# Nanobody Substitutions Against Acyl Carrier Protein

The target is acyl carrier protein from Enterobacterales: MNELDEALSGYLVTQAAKVLKCSPDIIEWESDIDEYGFESMEVNQYCVDLNKFFSIKLTPVVFLEVNSLQGLSEYLKKHHFNRLEMTFL

The starting nanobody, numbered sequentially along its chain: QVQLQESGGGLVQAGGSLRLSCAASERIFGILSRGWYRQAPGKEREFVATIDIVDDTNYADSVKGRFTISRDNAKNTVYLQMNSLKPEDTAVYYCAASVFRSGRADYYWGQGTQVTVSS

Backbone model:
Amino acid sequence: MNELDEALSGYLVTQAAKVLKCSPDIIEWESDIDEYGFESMEVNQYCVDLNKFFSIKLTPVVFLEVNSLQGLSEYLKKHHFNRLEMTFL
Amino acid sequence: QVQLQESGGGLVQAGGSLRLSCAASERIFGILSRGWYRQAPGKEREFVATIDIVDDTNYADSVKGRFTISRDNAKNTVYLQMNSLKPEDTAVYYCAASVFRSGRADYYWGQGTQVTVSS
Repeated sequence: MNELDEALSGYLVTQAAKVLKCSPDIIEWESDIDEYGFESMEVNQYCVDLNKFFSIKLTPVVFLEVNSLQGLSEYLKKHHFNRLEMTFL
Repeated sequence: QVQLQESGGGLVQAGGSLRLSCAASERIFGILSRGWYRQAPGKEREFVATIDIVDDTNYADSVKGRFTISRDNAKNTVYLQMNSLKPEDTAVYYCAASVFRSGRADYYWGQGTQVTVSS
């Protein structure tokens, strides 16, 4: 569990920083994603990247329910646990 | 926690090659990137190369085309292949890992390995 949490957070932060073209230090785990530059185009690209990496089908509407990377992590663990496990463990 | 160990440094003539290795003591979860930095006498530590969890690489302009970073996940090891070495590449080379912990990026460093390029 701790290992899965660490691997997932490392990936989510890495990919967010790549989409934003910024240092991972700028990414705030608990903050609303729009507070550090995630807008429609970045959210769309992020979902594309996550769908490819995990073989899942997110759409940007997920961010109506969750608004932070922490929230997204919890959503993915709740709804896609087996995919996360197969990918990281 | 995470311990990084460099190896492969040494003395080499200009135009030569060296390969540095950076082994992690155990599999690292939460890793953001692995990389190499260097510090010449009297200068600040400077970025050389990074590789991230999806194998995207980035290089300092001064080493592009000459240095290649790569990763072997099975061995928890990152490599820096240094070709066409120049005297200005002389420095202590440090490997680093950026790891996401407790809501932020944190950095871990190796002890460093000396690379000396003679004319």

Every binding verdict below, like every structure, comes from computation rather than measurement.

## 1. G30→P

What verdict describes the binding consequence of G30→P?

Prediction: Decline. In the binder's CDR1, G30 makes a backbone-to-backbone hydrogen bond with target E6, whereas the proline candidate cannot be placed reliably. Proline lacks an amide hydrogen and restricts the backbone, either of which may disrupt this close approach.

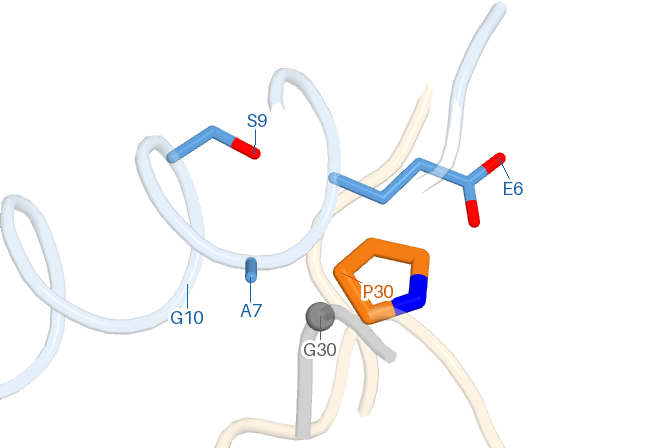
G30→P beside target E6, A7, S9 and G10, with the old side chain gray, the new one orange and target residues blue. Only one of the repeated predictions is pictured each time, with dashes for its possible hydrogen bonds; the text goes by what most predictions agree on, which may be fewer bonds.

## 2. F100→W

Is F100→W deleterious to binding?

Prediction: No; it is advantageous, and is carried forward. In CDR3, F100 rests against target S9, V13 and W29; tryptophan keeps the first two and exchanges W29 for I27. Its larger ring probably fills the space between the target's helix and adjoining loop better.

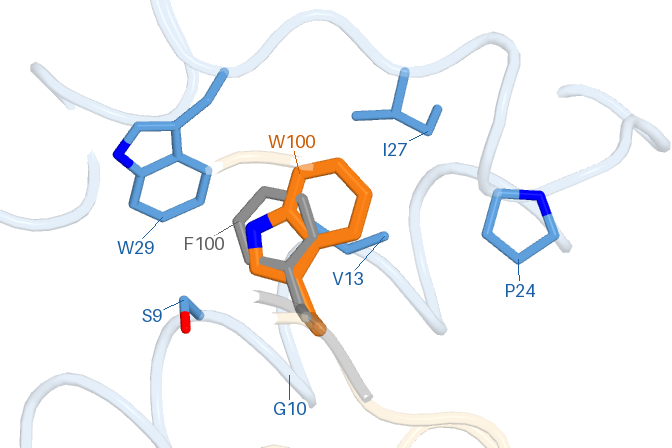
F100→W with target S9, V13, I27 and W29.

## 3. G30→S

Should G30→S be considered a downgrade from the running best?

Prediction: Yes, a downgrade. Here G30 only grazes target E6, A7 and G10. Serine presses against E6, while binder R27 loses its hydrogen bond to the backbone of target F88. Even a small side chain may displace CDR1.

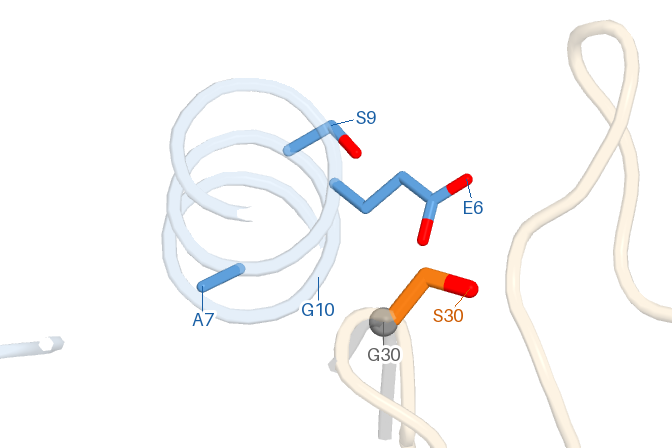
G30→S beside target E6, A7, S9 and G10.

## 4. V54→L

How does V54→L affect binding?

Prediction: Improvement. In CDR2, V54 contacts target Y11 and F53. Leucine keeps both and adds target T14 and K18, although binder D52 stops touching T14. The longer hydrophobic side chain seems to cover more of the helix, and it joins the running best.

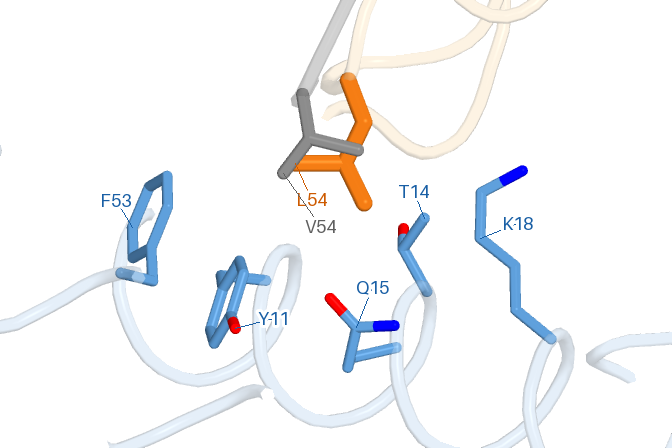
V54→L with target Y11, T14, K18 and F53.

## 5. L32→K

Does L32→K harm binding?

Prediction: Yes, severely. L32 in CDR1 sits against target G10, V13 and P24; with lysine, no dependable binding arrangement emerges. This largely nonpolar patch probably offers nothing to compensate for burying a charge.

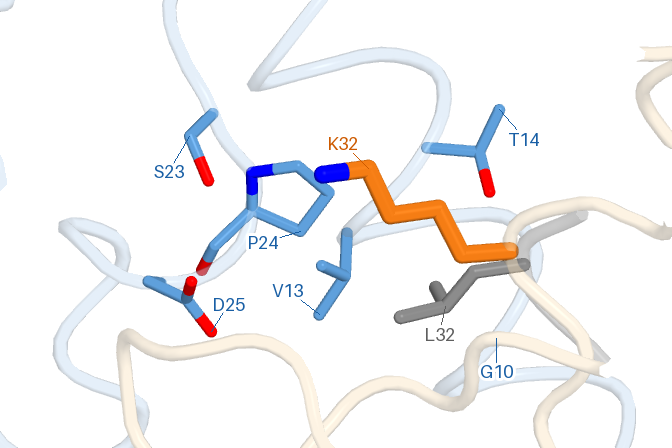
L32→K laid onto the earlier design's pose, near target G10, V13 and P24.

## 6. Y107→P

Is Y107→P a step down from the running best?

Prediction: No, essentially a lateral move. Y107 in CDR3 hydrogen-bonds to target D25, while proline makes no lasting contact. That bond apparently contributes little. The running best keeps tyrosine.

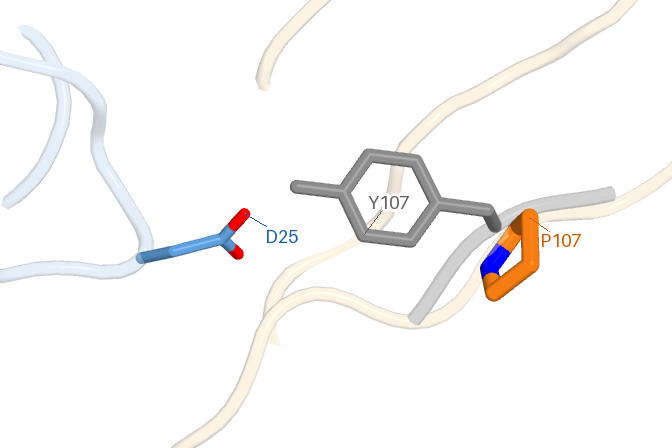
Y107→P near target D25.

## 7. W100→H

Briefly, what is the binding consequence of W100→H?

Prediction: Steep decline. Binder W100 touches target S9, V13, I27 and W29. Histidine loses I27, retains the others and adds a hydrogen bond to S9. The new bond seems a poor exchange for tryptophan's broad hydrophobic face.

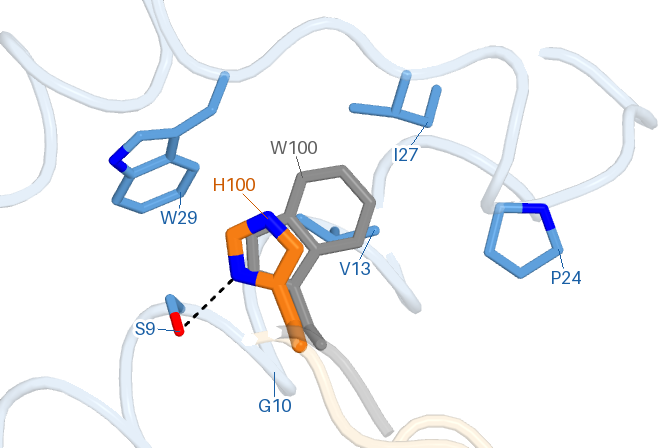
W100→H with target S9, V13, I27 and W29.

## 8. D52→F

Is D52→F deleterious to binding?

Prediction: Yes, highly deleterious. D52 in CDR2 forms a salt bridge with target K18, and the phenylalanine candidate has no trustworthy placement. A bulky nonpolar ring may fit poorly here, though this substitution alone cannot separate the effects of size, polarity and charge.

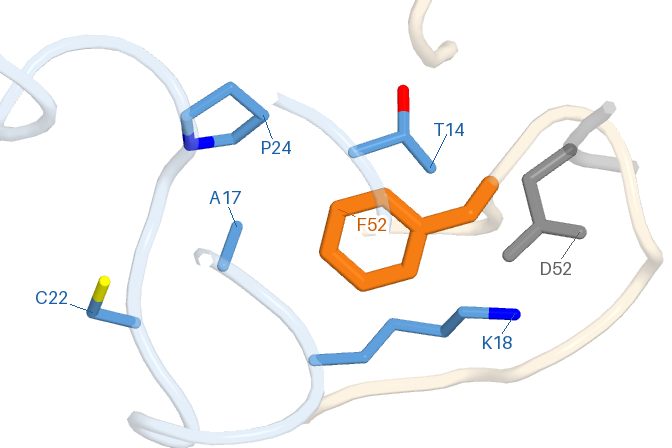
D52→F near target T14, A17, K18, C22 and P24.

## 9. W100→Y

Does W100→Y count as a downgrade from the running best?

Prediction: Yes, a downgrade. Tyrosine preserves the CDR3 contacts with target V13 and W29 but gives up S9 and I27. Aromatic character alone appears insufficient without the reach of tryptophan's fused rings.

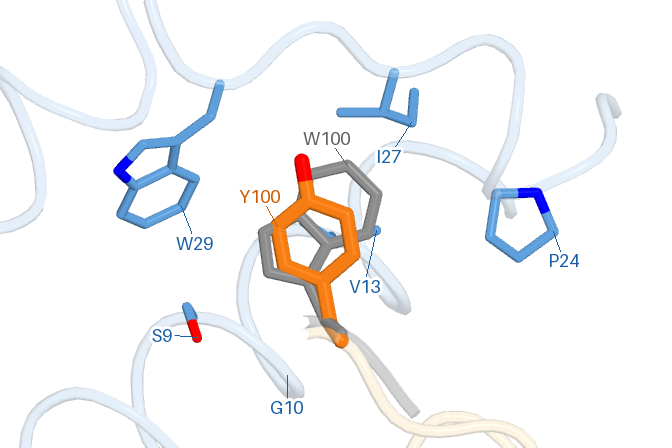
W100→Y with target S9, V13, I27 and W29.

## 10. D52→L

How would you sum up the effect of D52→L on binding?

Prediction: Sharp decline. The binder's salt bridge to target K18 is removed, and the modelled complex becomes uncertain. Together with the phenylalanine result, this suggests that hydrophobic side chains are unsuited to position 52.

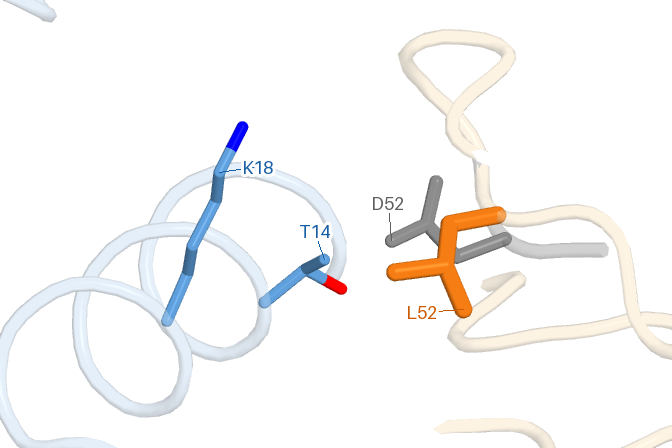
D52→L beside target T14 and K18.

## 11. L32→R

Is L32→R detrimental to binding?

Prediction: Yes, strongly so. Binder L32 nestles against target G10, V13 and P24, but the arginine candidate finds no convincing fit. As with lysine, a long, charged side chain probably mismatches this nonpolar surface.

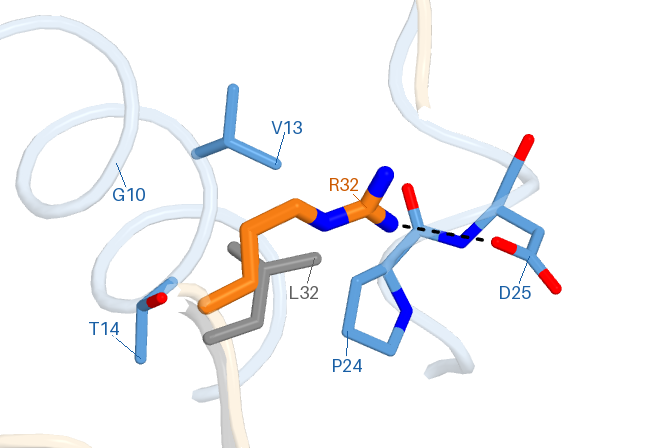
L32→R near target G10, V13, P24 and D25.

## 12. D52→N

Should D52→N be considered a downgrade from the running best?

Prediction: No, an upgrade, and it is carried forward. Asparagine trades the salt bridge with target K18 for contact with target T14, and binder L54 gains target Q15. The charge at position 52 is therefore dispensable in the model. A compact polar side chain is the likelier requirement, which would also explain the phenylalanine and leucine results.

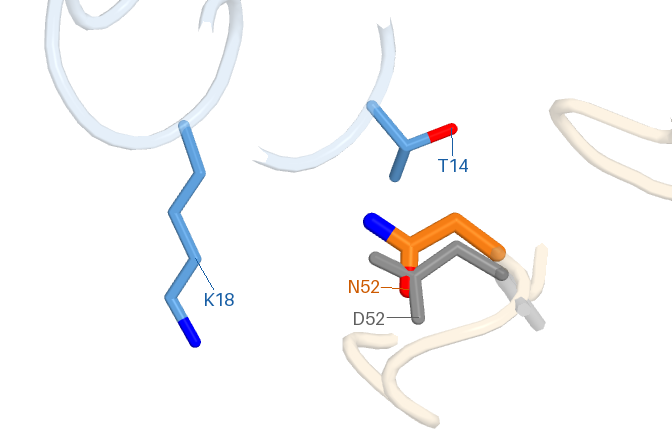
D52→N beside target T14 and K18.

## 13. W100→S

In brief, what does W100→S do to binding?

Prediction: Major decline. A hydrogen bond to target S9 replaces tryptophan's packing across S9, V13, I27 and W29. Binder L32 also loses target P24, and binder L54 loses target Y11, suggesting that the large ring helps seat the other loops.

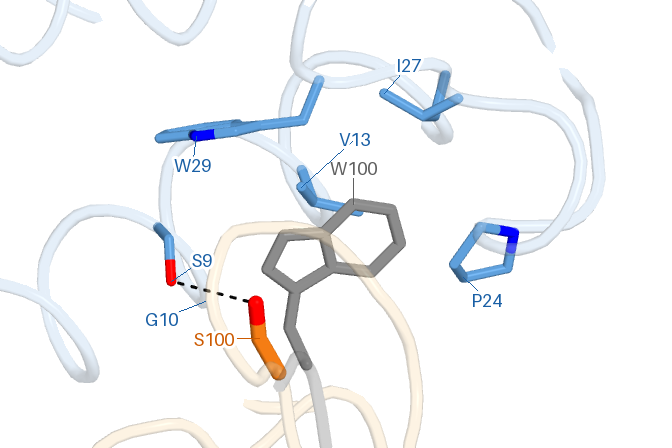
W100→S with target S9, V13, P24, I27 and W29.

## 14. I31→L

Is I31→L deleterious to binding?

Prediction: No; it is advantageous, and enters the running best. At this CDR1 position, both isoleucine and leucine merely brush target G10 and T14. The contacts do not explain the gain.

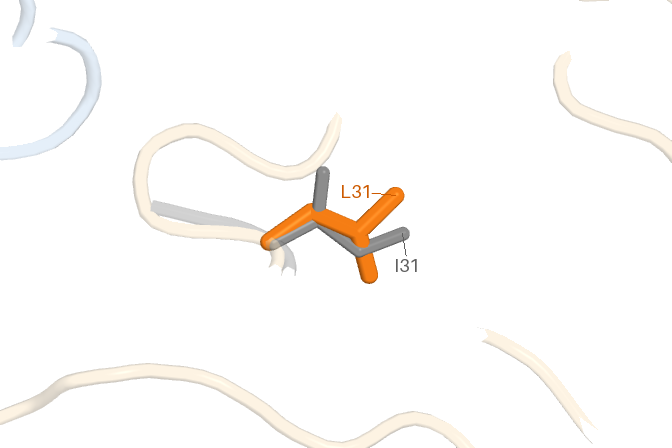
I31→L, with no target residue close enough to be drawn.

## 15. Y107→D

Is Y107→D a step back from the running best?

Prediction: No, the two are about level, and tyrosine stays. Binder Y107 now only skims target D25, and aspartate holds no consistent contact. As with proline, the result suggests a peripheral position.

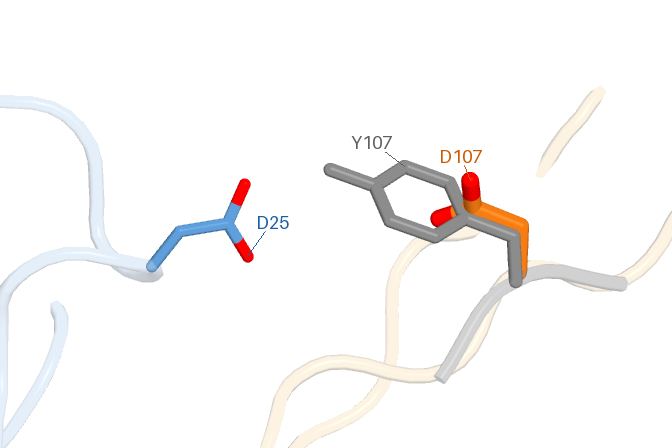
Y107→D near target D25.

## 16. W100→M

What short verdict describes binding after W100→M?

Prediction: Large decline. Methionine keeps target S9 and V13 and adds G10, but loses I27; binder L32 also parts from target P24. A flexible hydrophobic chain apparently cannot stand in for a broad, rigid ring.

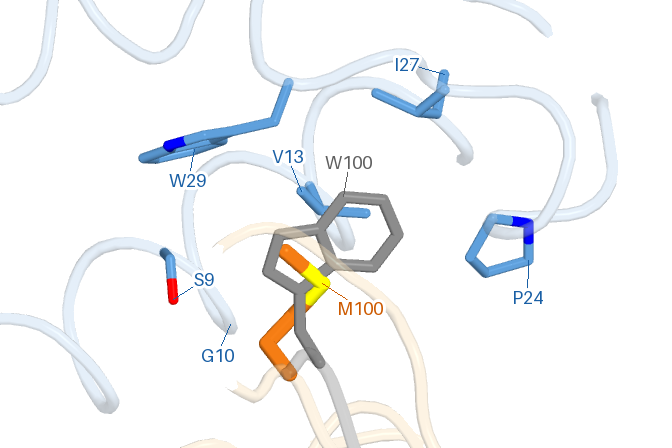
W100→M with target S9, G10, V13, P24 and I27.

## 17. W100→Y

With N52 and L31 now in the binder, does W100→Y harm binding?

Prediction: Yes, it is again deleterious. Tyrosine touches target V13 and W29 in place of S9, V13 and I27, and binder L32 loses target P24. The setback is milder than with histidine, serine or methionine, perhaps because tyrosine offers more aromatic surface.

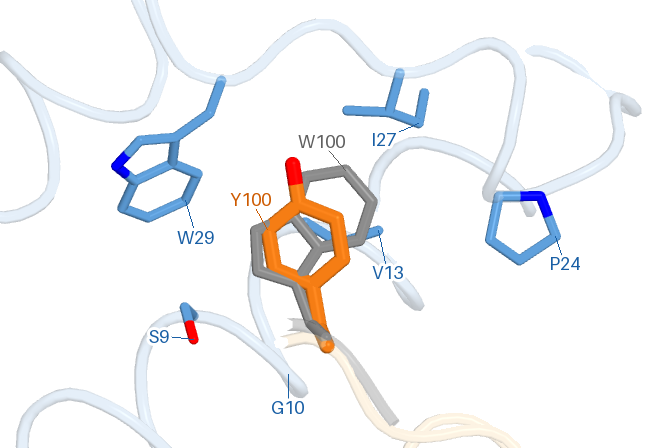
W100→Y with target S9, V13, P24, I27 and W29.

## 18. G30→I

Would G30→I be a downgrade from the running best?

Prediction: Yes, a severe one. Binder G30 hydrogen-bonds to target E6 through the two backbones, whereas the isoleucine candidate's placement is unresolved. A branched side chain likely crowds a spot where CDR1 runs close to the helix.

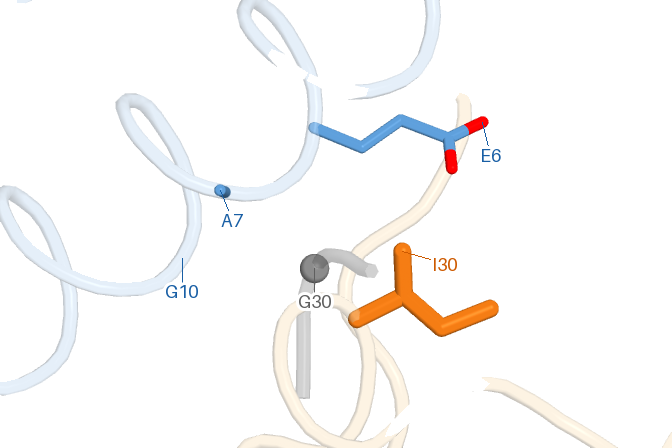
G30→I beside target E6, A7 and G10.

## 19. L32→N

In a word or two, what is the binding consequence of L32→N?

Prediction: Steep decline. Binder L32 covers target G10, V13 and P24; with asparagine, no reliable complex is modelled. Asparagine is uncharged and near leucine in size, so lost hydrophobicity is the simplest explanation shared with lysine and arginine.

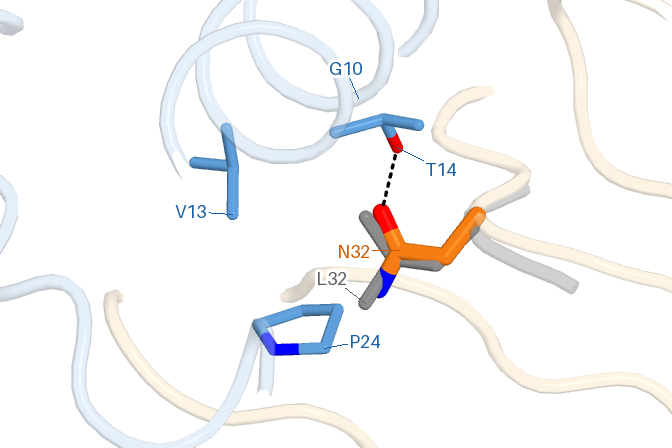
L32→N near target G10, V13, T14 and P24.

## What this target wants from a binder

The overall best carries I31→L + D52→N + V54→L + F100→W. It is predicted to bind far better than the start, and its interface is modelled with confidence.

Its sequence: QVQLQESGGGLVQAGGSLRLSCAASERIFGLLSRGWYRQAPGKEREFVATINILDDTNYADSVKGRFTISRDNAKNTVYLQMNSLKPEDTAVYYCAASVWRSGRADYYWGQGTQVTVSS

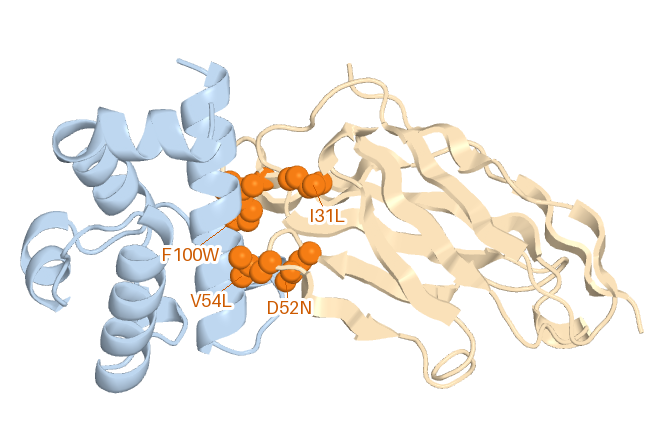
The whole final complex, with the target pale blue, the binder pale orange and side chains that differ from the start as orange spheres.

In CDR1, the predictions favor glycine at 30, bonded to the backbone of target E6, and hydrophobic leucine at 32, against target G10, V13 and P24. They also prefer leucine to isoleucine at 31, for unclear reasons.

In CDR2, they favor compact, polar asparagine at 52, beside target T14, and leucine at 54, spanning target Y11, T14, Q15 and K18. In CDR3, they favor tryptophan at 100, against target S9, V13 and I27; no other residue tried there reaches I27. Position 107 tolerates both substitutions tried.

Binder R27 also bonds to the backbone of target F88, binder F29 meets target E3 and E6, binder I53 meets target Y11 and T14, and binder D56 forms a salt bridge with target K18. These positions are never varied, so their preferences remain untested.

The predictions argue against adding a side chain at 30, charged or polar residues at 32, hydrophobic residues at 52, and smaller replacements for tryptophan at 100, even those that add a hydrogen bond.